# Mutating a nanobody against a DUF1330 protein

An arginine sits on a strand of the target, a bacterial DUF1330 domain-containing protein, at a site rich in methionine and leucine. The binder is a nanobody, numbered sequentially along its chain. All structures and binding outcomes here are computed predictions, untested by experiment.

Target sequence: MRIAMSESATLVVTGTPNPNEMESIQGYLQGVMPLLLGAGGKLVKRLKVENVLHGTPSGMAMVMDFDSVEAITTMFASEQYTALIPMRDKGFSAMNILVTRNM

Starting binder: QWQLVESGGGLVQAGGSLRLSCTASGFTVSKKVMGWYRQTAGNEREWVAFIFTRGSTLYADSVKGRFTISRDNAKNTVYLQMNSLKPEDTAVYYCAATRISSLEDVFYFYFYWGQGTPVTVSS

This is the structural model for those sequences.
Amino acid sequence: MRIAMSESATLVVTGTPNPNEMESIQGYLQGVMPLLLGAGGKLVKRLKVENVLHGTPSGMAMVMDFDSVEAITTMFASEQYTALIPMRDKGFSAMNILVTRNM
Amino acid sequence: QWQLVESGGGLVQAGGSLRLSCTASGFTVSKKVMGWYRQTAGNEREWVAFIFTRGSTLYADSVKGRFTISRDNAKNTVYLQMNSLKPEDTAVYYCAATRISSLEDVFYFYFYWGQGTPVTVSS
Repeated sequence: MRIAMSESATLVVTGTPNPNEMESIQGYLQGVMPLLLGAGGKLVKRLKVENVLHGTPSGMAMVMDFDSVEAITTMFASEQYTALIPMRDKGFSAMNILVTRNM
Repeated sequence: QWQLVESGGGLVQAGGSLRLSCTASGFTVSKKVMGWYRQTAGNEREWVAFIFTRGSTLYADSVKGRFTISRDNAKNTVYLQMNSLKPEDTAVYYCAATRISSLEDVFYFYFYWGQGTPVTVSS
């Protein structure tokens, strides 16, 4: 039985950086990482994909823990994050941003 | 070559104010997310404030309403105005800039740090 509302949440991001768009990659990451840290994010892992054994190609993954789902969703709805979206979409050909909880 | 030089720290009584400065060379502060962190002995650095490239700001809850981050682009300098200081604000304060210079850096989060400026708030 789960005791009470765990508010903790985990952000899982996978992405495919476009190496021809380094300025946009740099702009996005330089902006989003402070926002994630400011929302209380704690980095668990940063991962470089060495090989894709099956499925959609990806180049990177990141896992961060947060105190709540709302900490994550509020940050991604913020004006500061929204301003980064053009650089995100130019710098990365694909990205999955997943808000998760422990099972 | 990037350099960050903090100044303005010192001893101040509780309730007092200090203004910290961070002058950058080797890059333009308005083109990076700039921030302040602080550290007490035996602890990890604690985030205090960020100023984003478009001028918006973000603060840790512990300092919201008391501290203000700002910048002067002509002097390539970022400031932290600290008002209503408490003994709990005693720390070494570090200026920080985000730095990602290559595709491999994409997988690492980099802050470039200054040397730090100590602040002591006496009761």

Each candidate mutates the working design, the best binder so far, and is compared with it.

## Phe52 to Leu, Thr98 to Gln, Phe107 to Glu

Phe52 lies in the binder's CDR2 loop, the others in CDR3. The start has no reliable pose, so their contacts are unknown. Predicted affinity decreases. The candidate also lacks a reliable pose, leaving the loss unexplained.

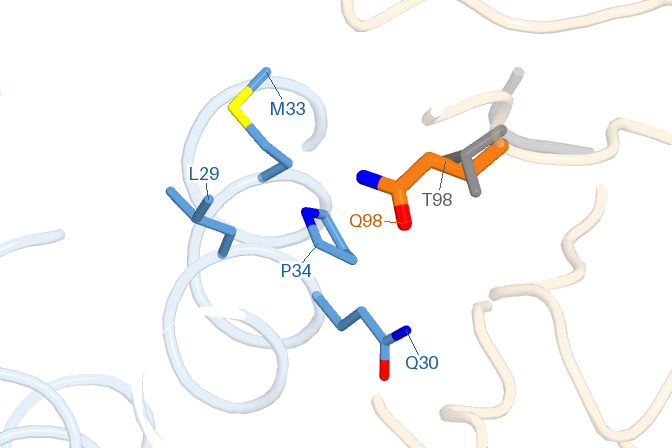
Thr98 (gray) to Gln (orange), overlaid near target Leu29, Gln30, Met33 and Pro34 (blue). Here and below, any dashes link polar atoms that lie close in one sampled model; the description keeps to bonds found in a majority of the models.

## Glu104 to Trp, Phe109 to Gln

CDR3 trades an acid for a ring, and a ring for an amide. The variant shows a predicted loss in affinity, with no dependable structure to say why.

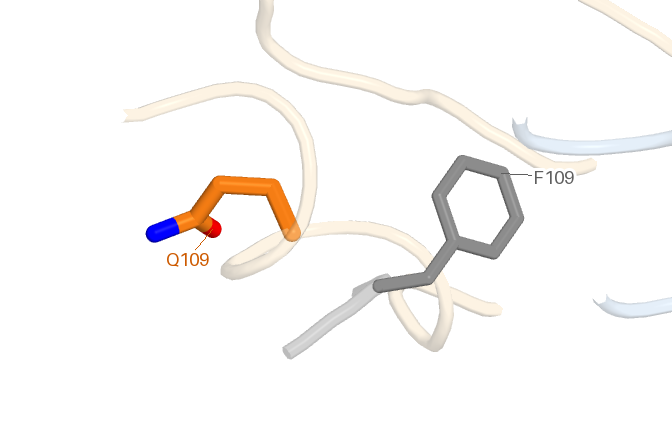
Phe109 to Gln, with no target residue close enough to draw.

## Val33 to Leu, Ser56 to Val, Thr98 to Tyr

One side chain grows in each CDR. The predicted change in binding is a decrease, and the pose remains uncertain.

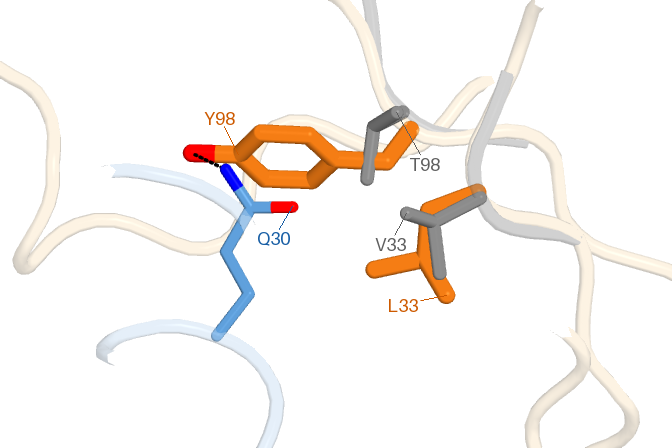
Thr98 to Tyr and Val33 to Leu, overlaid near target Gln30.

## Thr98 to Tyr

The CDR3 mutation now comes alone. Predicted affinity increases, and this becomes the working design. A credible pose appears, with Tyr98 against target Leu29, Gln30 and Met33. Its ring probably covers helix surface that threonine cannot reach. One or both companion mutations evidently masked this benefit in the previous candidate.

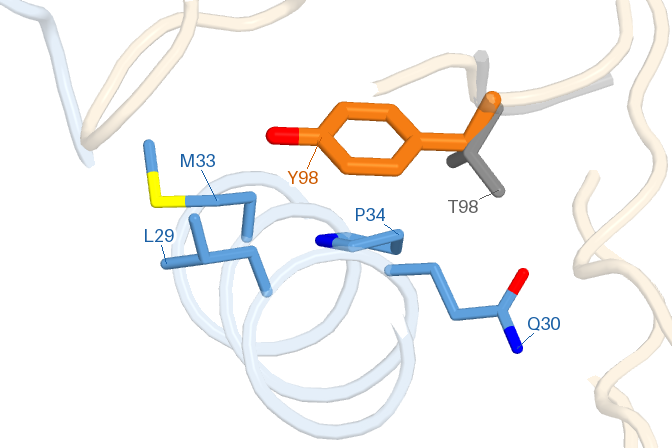
Thr98 to Tyr beside target Leu29, Gln30, Met33 and Pro34.

## Lys31 to Ser, Phe109 to Val

Lys31 in CDR1 grazes target Gln30, while Phe109 rests against target Met33, Leu37 and Met64. The variant shows a large predicted loss and cannot be placed reliably. Shrinking Phe109 may empty a hydrophobic patch, though neither mutation is isolated.

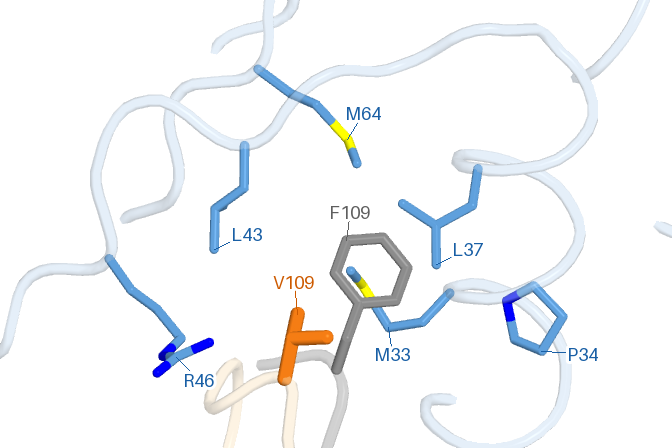
Phe109 to Val beside target Met33, Leu37, Leu43 and Met64.

## Ser56 to Gln, Tyr98 to Leu, Phe107 to Asn

Ser56 hydrogen-bonds to target Gln80, Tyr98 covers the helix, and Phe107 contacts a target patch including Val13, Met62 and Phe92. Computed binding weakens, and the pose becomes uncertain. Losing two well-packed rings is a plausible cause.

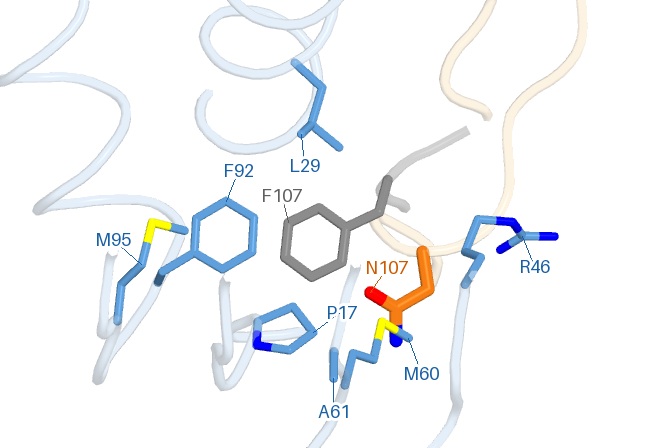
Phe107 to Asn, overlaid near target Leu29, Met60, Phe92 and Met95.

## Ser102 to Phe, Leu103 to Tyr

In CDR3, Ser102 brushes target Met22, and Leu103 lies against target Pro17, Pro19 and Met22. Predicted affinity increases, and both mutations are carried forward. Phe102 leans on target Met22, while Tyr103 has no steady partner. The pose shifts, adding backbone hydrogen bonds with target Gln30 and Gln80 but losing one with Gln26, so the benefit may be partly indirect.

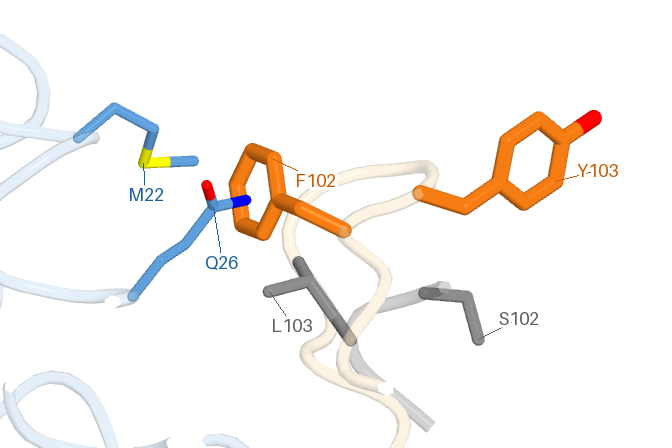
Leu103 to Tyr and Ser102 to Phe, overlaid near target Met22 and Gln26.

## Ser101 to Arg, Tyr103 to Leu, Tyr108 to Gly

In CDR3, Ser101 and Tyr103 lack steady contacts, and Tyr108 only skims target Arg46. The variant shows a large predicted loss, with no trustworthy pose. Glycine may make this version of the loop too flexible.

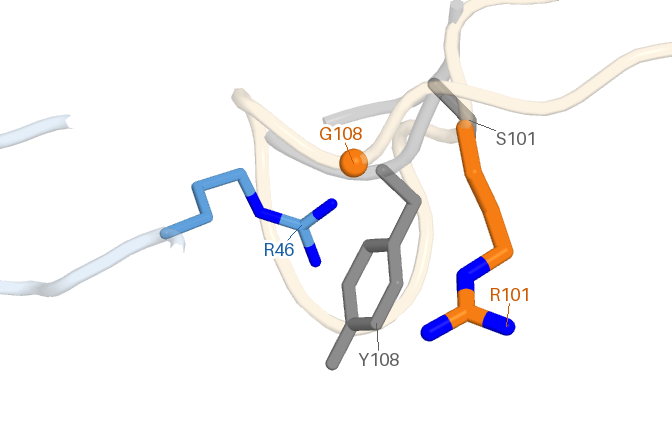
Tyr108 to Gly and Ser101 to Arg, with target Arg46.

## Phe107 to Val

Phe107 now contacts target Met22, Ile25, Leu29 and Met60 and makes a backbone hydrogen bond with Arg46. The predicted change in binding is a decrease. Valine only just reaches target Leu29 and Met60, suggesting that this position needs bulk as well as hydrophobicity.

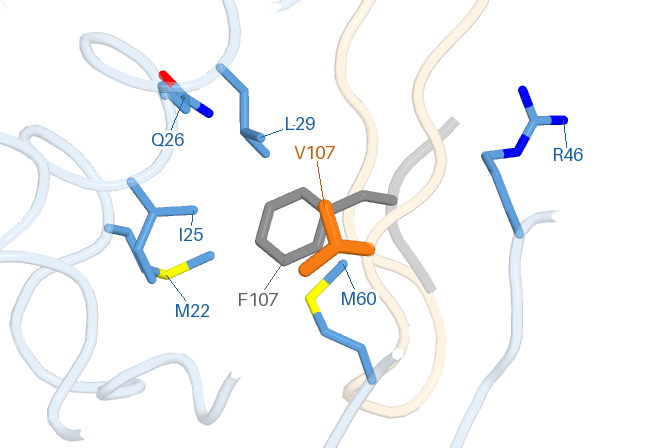
Phe107 to Val beside target Met22, Ile25, Leu29 and Met60.

## Tyr108 to Gly

Only the ring that skims target Arg46 is removed. Predicted affinity decreases sharply, and the pose is unresolved. So light a contact hardly explains this; the tyrosine may instead support the current loop shape.

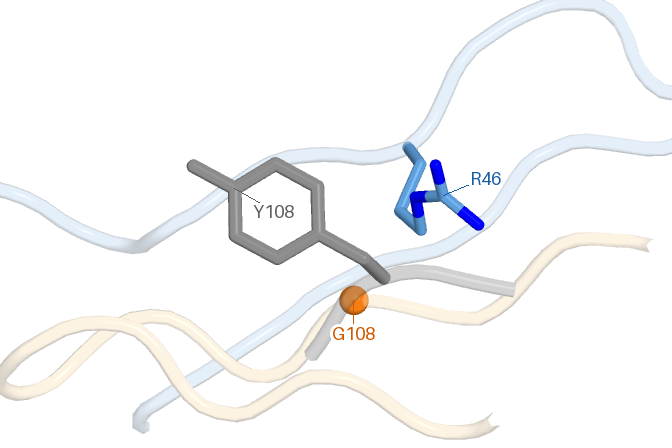
Tyr108 to Gly beside target Arg46.

## Ser101 to Arg, Phe102 to Ser, Tyr108 to Gly

Ser101 has no steady partner, Phe102 leans on target Met22, and Tyr108 skims target Arg46. The variant shows a predicted gain in affinity and becomes the working design.

The new residues touch the target only lightly. The pose shifts again: binder Lys31 and Val33 gain backbone hydrogen bonds with target Gln30, and framework Trp47 meets target Leu37, while the bonds gained in the earlier shift disappear. Gly108, costly alone, is apparently accommodated once these neighbors change, perhaps because the loop settles differently.

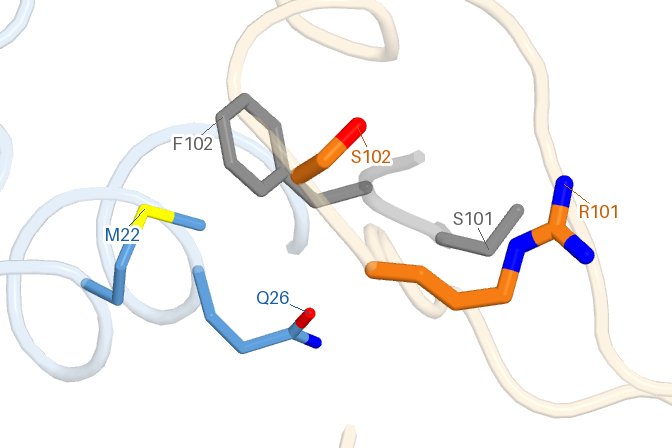
Phe102 to Ser and Ser101 to Arg near target Met22 and Gln26.

## Phe52 to Tyr, Tyr98 to Pro, Val106 to Ala

Phe52 covers target Gly31, Pro34 and Leu35. Tyr98 lies on the helix with a backbone bond to target Gln26, and Val106 in CDR3 contacts target Pro17, Leu29, Met60 and Phe92. Computed binding falls steeply.

Tyr52 bonds to the backbone of target Gly31 but leaves Leu35. Pro98, lacking an amide hydrogen, loses the Gln26 bond, and Ala106 no longer reaches target Pro17 or Phe92. These losses probably outweigh the new contacts.

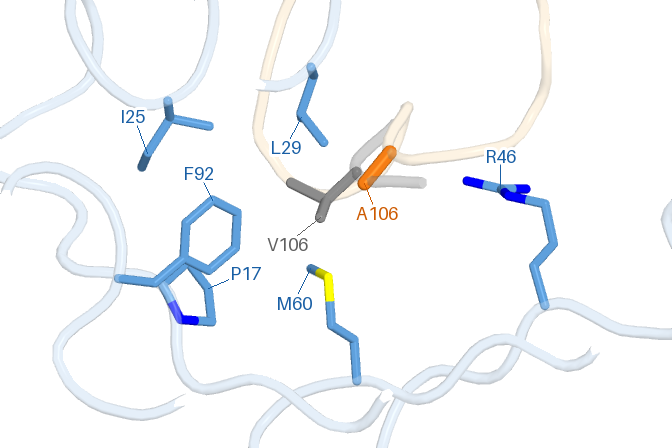
Val106 to Ala beside target Pro17, Leu29, Met60 and Phe92.

## Tyr98 to Trp, Glu104 to Tyr, Tyr110 to Asp

Tyr98 covers the helix, Glu104 forms a salt bridge with target Lys48, and Tyr110 in CDR3 rests on and hydrogen-bonds to target Arg46. Predicted affinity decreases greatly, with no reliable pose. Removing the bridge, losing the Tyr110 ring or crowding the helix could each contribute.

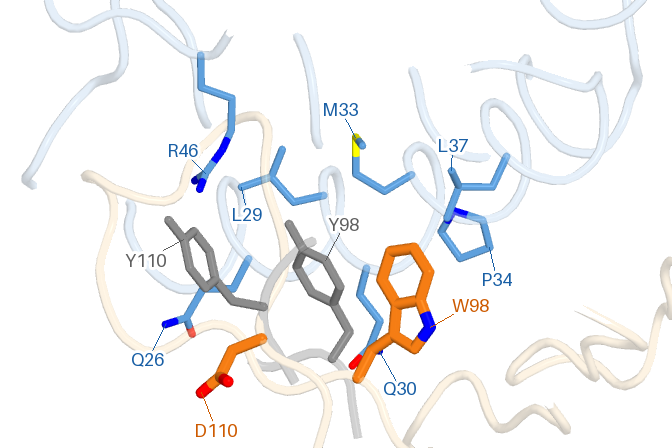
Tyr98 to Trp and Tyr110 to Asp near target Gln30, Met33 and Arg46.

## Ser56 to Thr, Tyr103 to Val, Gly108 to Asp

Ser56 bonds to target Gln80, Tyr103 now sits against target Pro17, and Gly108 grazes target Met33 and Arg46. The variant shows a large predicted loss. Its placement is uncertain, so contacts cannot identify the cause.

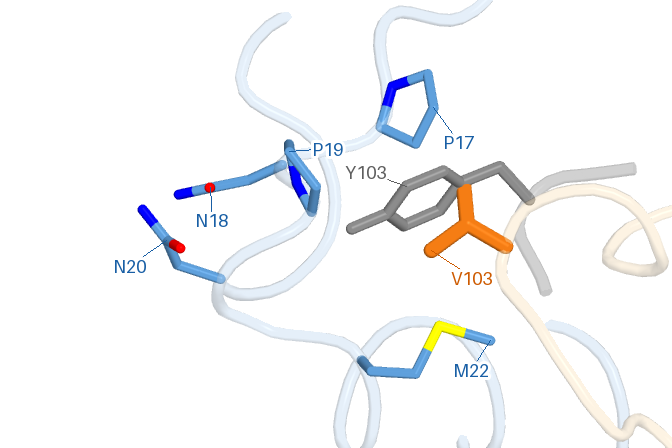
Tyr103 to Val beside target Pro17, Pro19 and Met22.

## Val33 to Ser

Val33 in CDR1 contacts target Gln30 and Pro34. The predicted change in binding is a large decrease. Serine keeps the backbone bond with target Gln30 but loses Pro34, and hydrogen bonds from binder Lys31, Ser56 and Tyr98 vanish. A small nonpolar contact seems to steady all three loops.

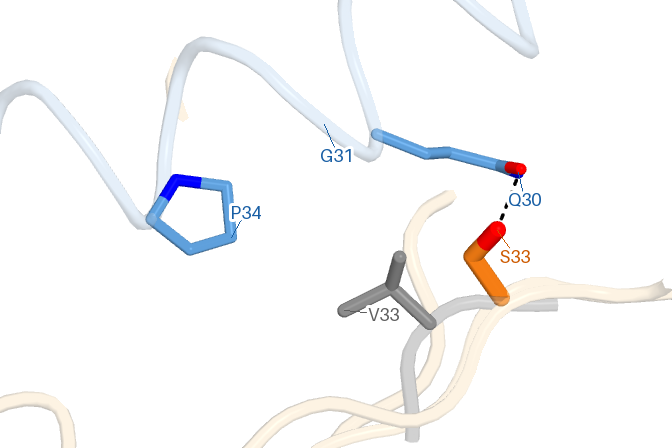
Val33 to Ser beside target Gln30, Gly31 and Pro34.

## Leu58 to Val

Leu58 in CDR2 lightly touches target Pro34 and Gly38. Predicted affinity decreases sharply. Valine no longer reaches Gly38, and binder Lys31 and Ser56 lose their hydrogen bonds. Leucine's length may help seat the binder, since its direct contacts seem too faint to explain the drop.

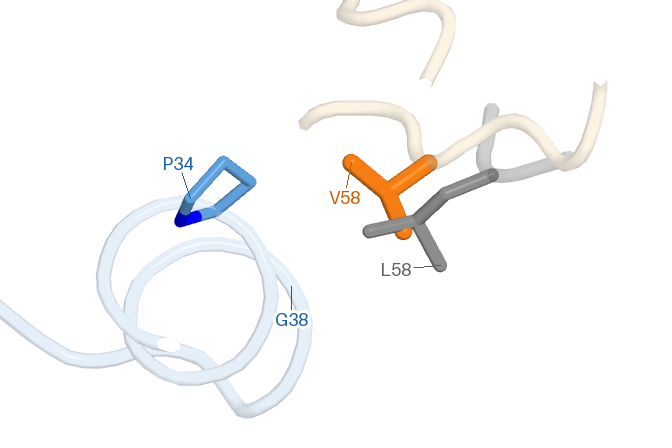
Leu58 to Val beside target Pro34 and Gly38.

## Phe52 to Val, Arg99 to Leu, Asp105 to Gly

Phe52 covers the helix around target Pro34, while CDR3's Arg99 and Asp105 brush target Gln26 and Arg46, respectively. The variant shows a large predicted loss and no dependable pose. Reduced helix coverage and a looser CDR3 are possible reasons.

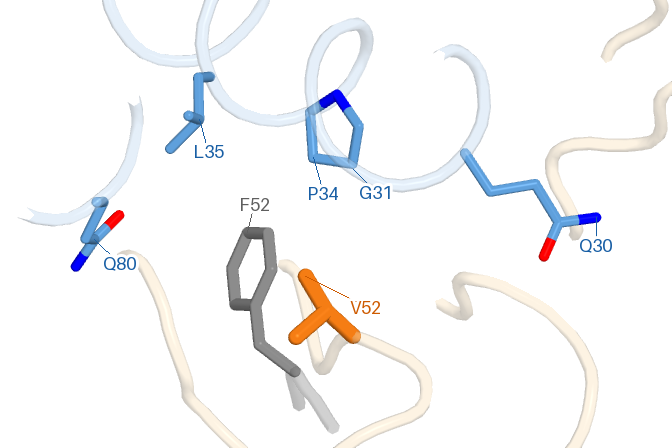
Phe52 to Val beside target Gly31, Pro34 and Leu35.

## Phe52 to Tyr, Arg54 to Tyr

In CDR2, Phe52 lies on target Gly31, Pro34 and Leu35, and Arg54 grazes target Ala83. Computed binding drops steeply, leaving the pose uncertain. Both candidates carrying Tyr52 fare badly, hinting that its hydroxyl suits this surface poorly, but it is never tested alone.

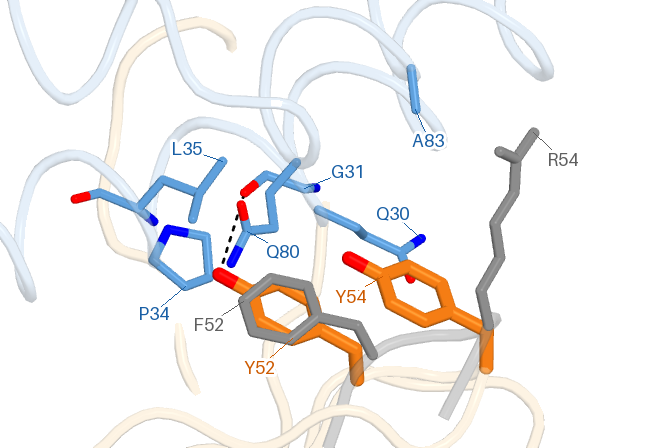
Phe52 to Tyr and Arg54 to Tyr near target Pro34, Leu35 and Ala83.

## Ser56 to Thr, Tyr98 to Pro, Val106 to Leu

Ser56 bonds to target Gln80, Tyr98 to target Gln26, and Val106 nestles by target Met60 and Phe92. Predicted affinity decreases greatly, with no reliable pose. Proline probably sacrifices the backbone bond again, and the two enlarged side chains may crowd their sites.

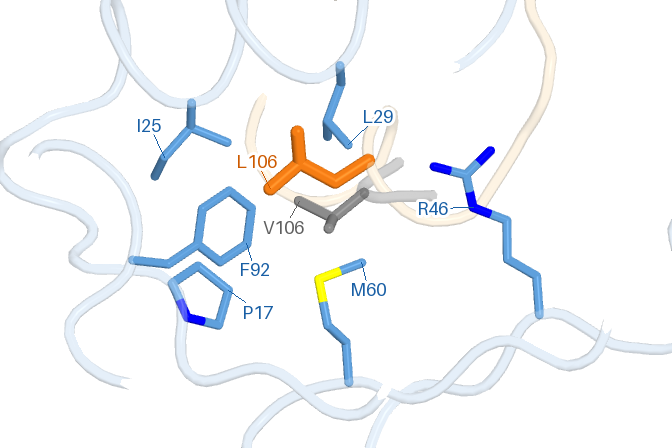
Val106 to Leu beside target Pro17, Leu29, Met60 and Phe92.

## What this target wants from a binder

The best design carries Thr98 to Tyr, Ser101 to Arg, Leu103 to Tyr and Tyr108 to Gly. Its predicted binding is far better than the start's, and its interface is modelled with confidence.

Final binder: QWQLVESGGGLVQAGGSLRLSCTASGFTVSKKVMGWYRQTAGNEREWVAFIFTRGSTLYADSVKGRFTISRDNAKNTVYLQMNSLKPEDTAVYYCAAYRIRSYEDVFGFYFYWGQGTPVTVSS

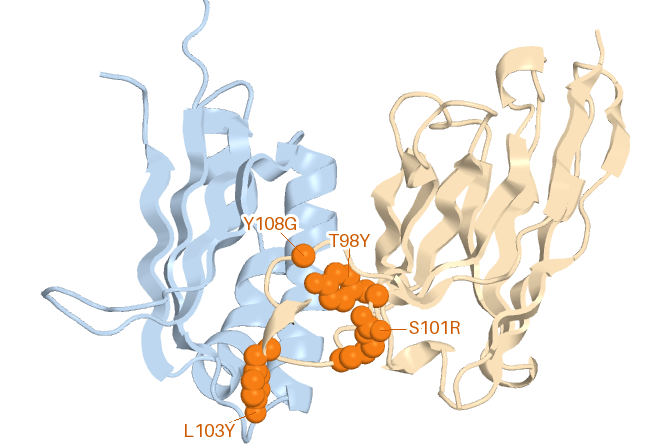
The final complex, with the target pale blue, the binder pale orange and mutated side chains as orange spheres.

The predictions favor broad nonpolar coverage of the target's helical surface from Met22 to Gly38. The binder supplies it with rings at Trp47, Phe50, Phe52 and Tyr98 and aliphatic side chains at Val33 and Ile100. Between that surface and the target's strands, the models favor compact Val106 and bulky Phe107 and Phe109.

Polar partners complete the interface: binder Glu104 pairs with target Lys48, Tyr110 with target Arg46, and Ser56 with target Gln80. Backbone hydrogen bonds engage target Gln26, Gln30 and Arg46.

The predictions argue against shrinking binder Val33, Leu58 or Phe107 and, less directly, against proline at 98 or replacing Phe52 or Phe109. Lightly contacting positions also need care: glycine at 108 is favored only alongside Arg101 and Ser102, so this stretch of CDR3 is best judged as a unit.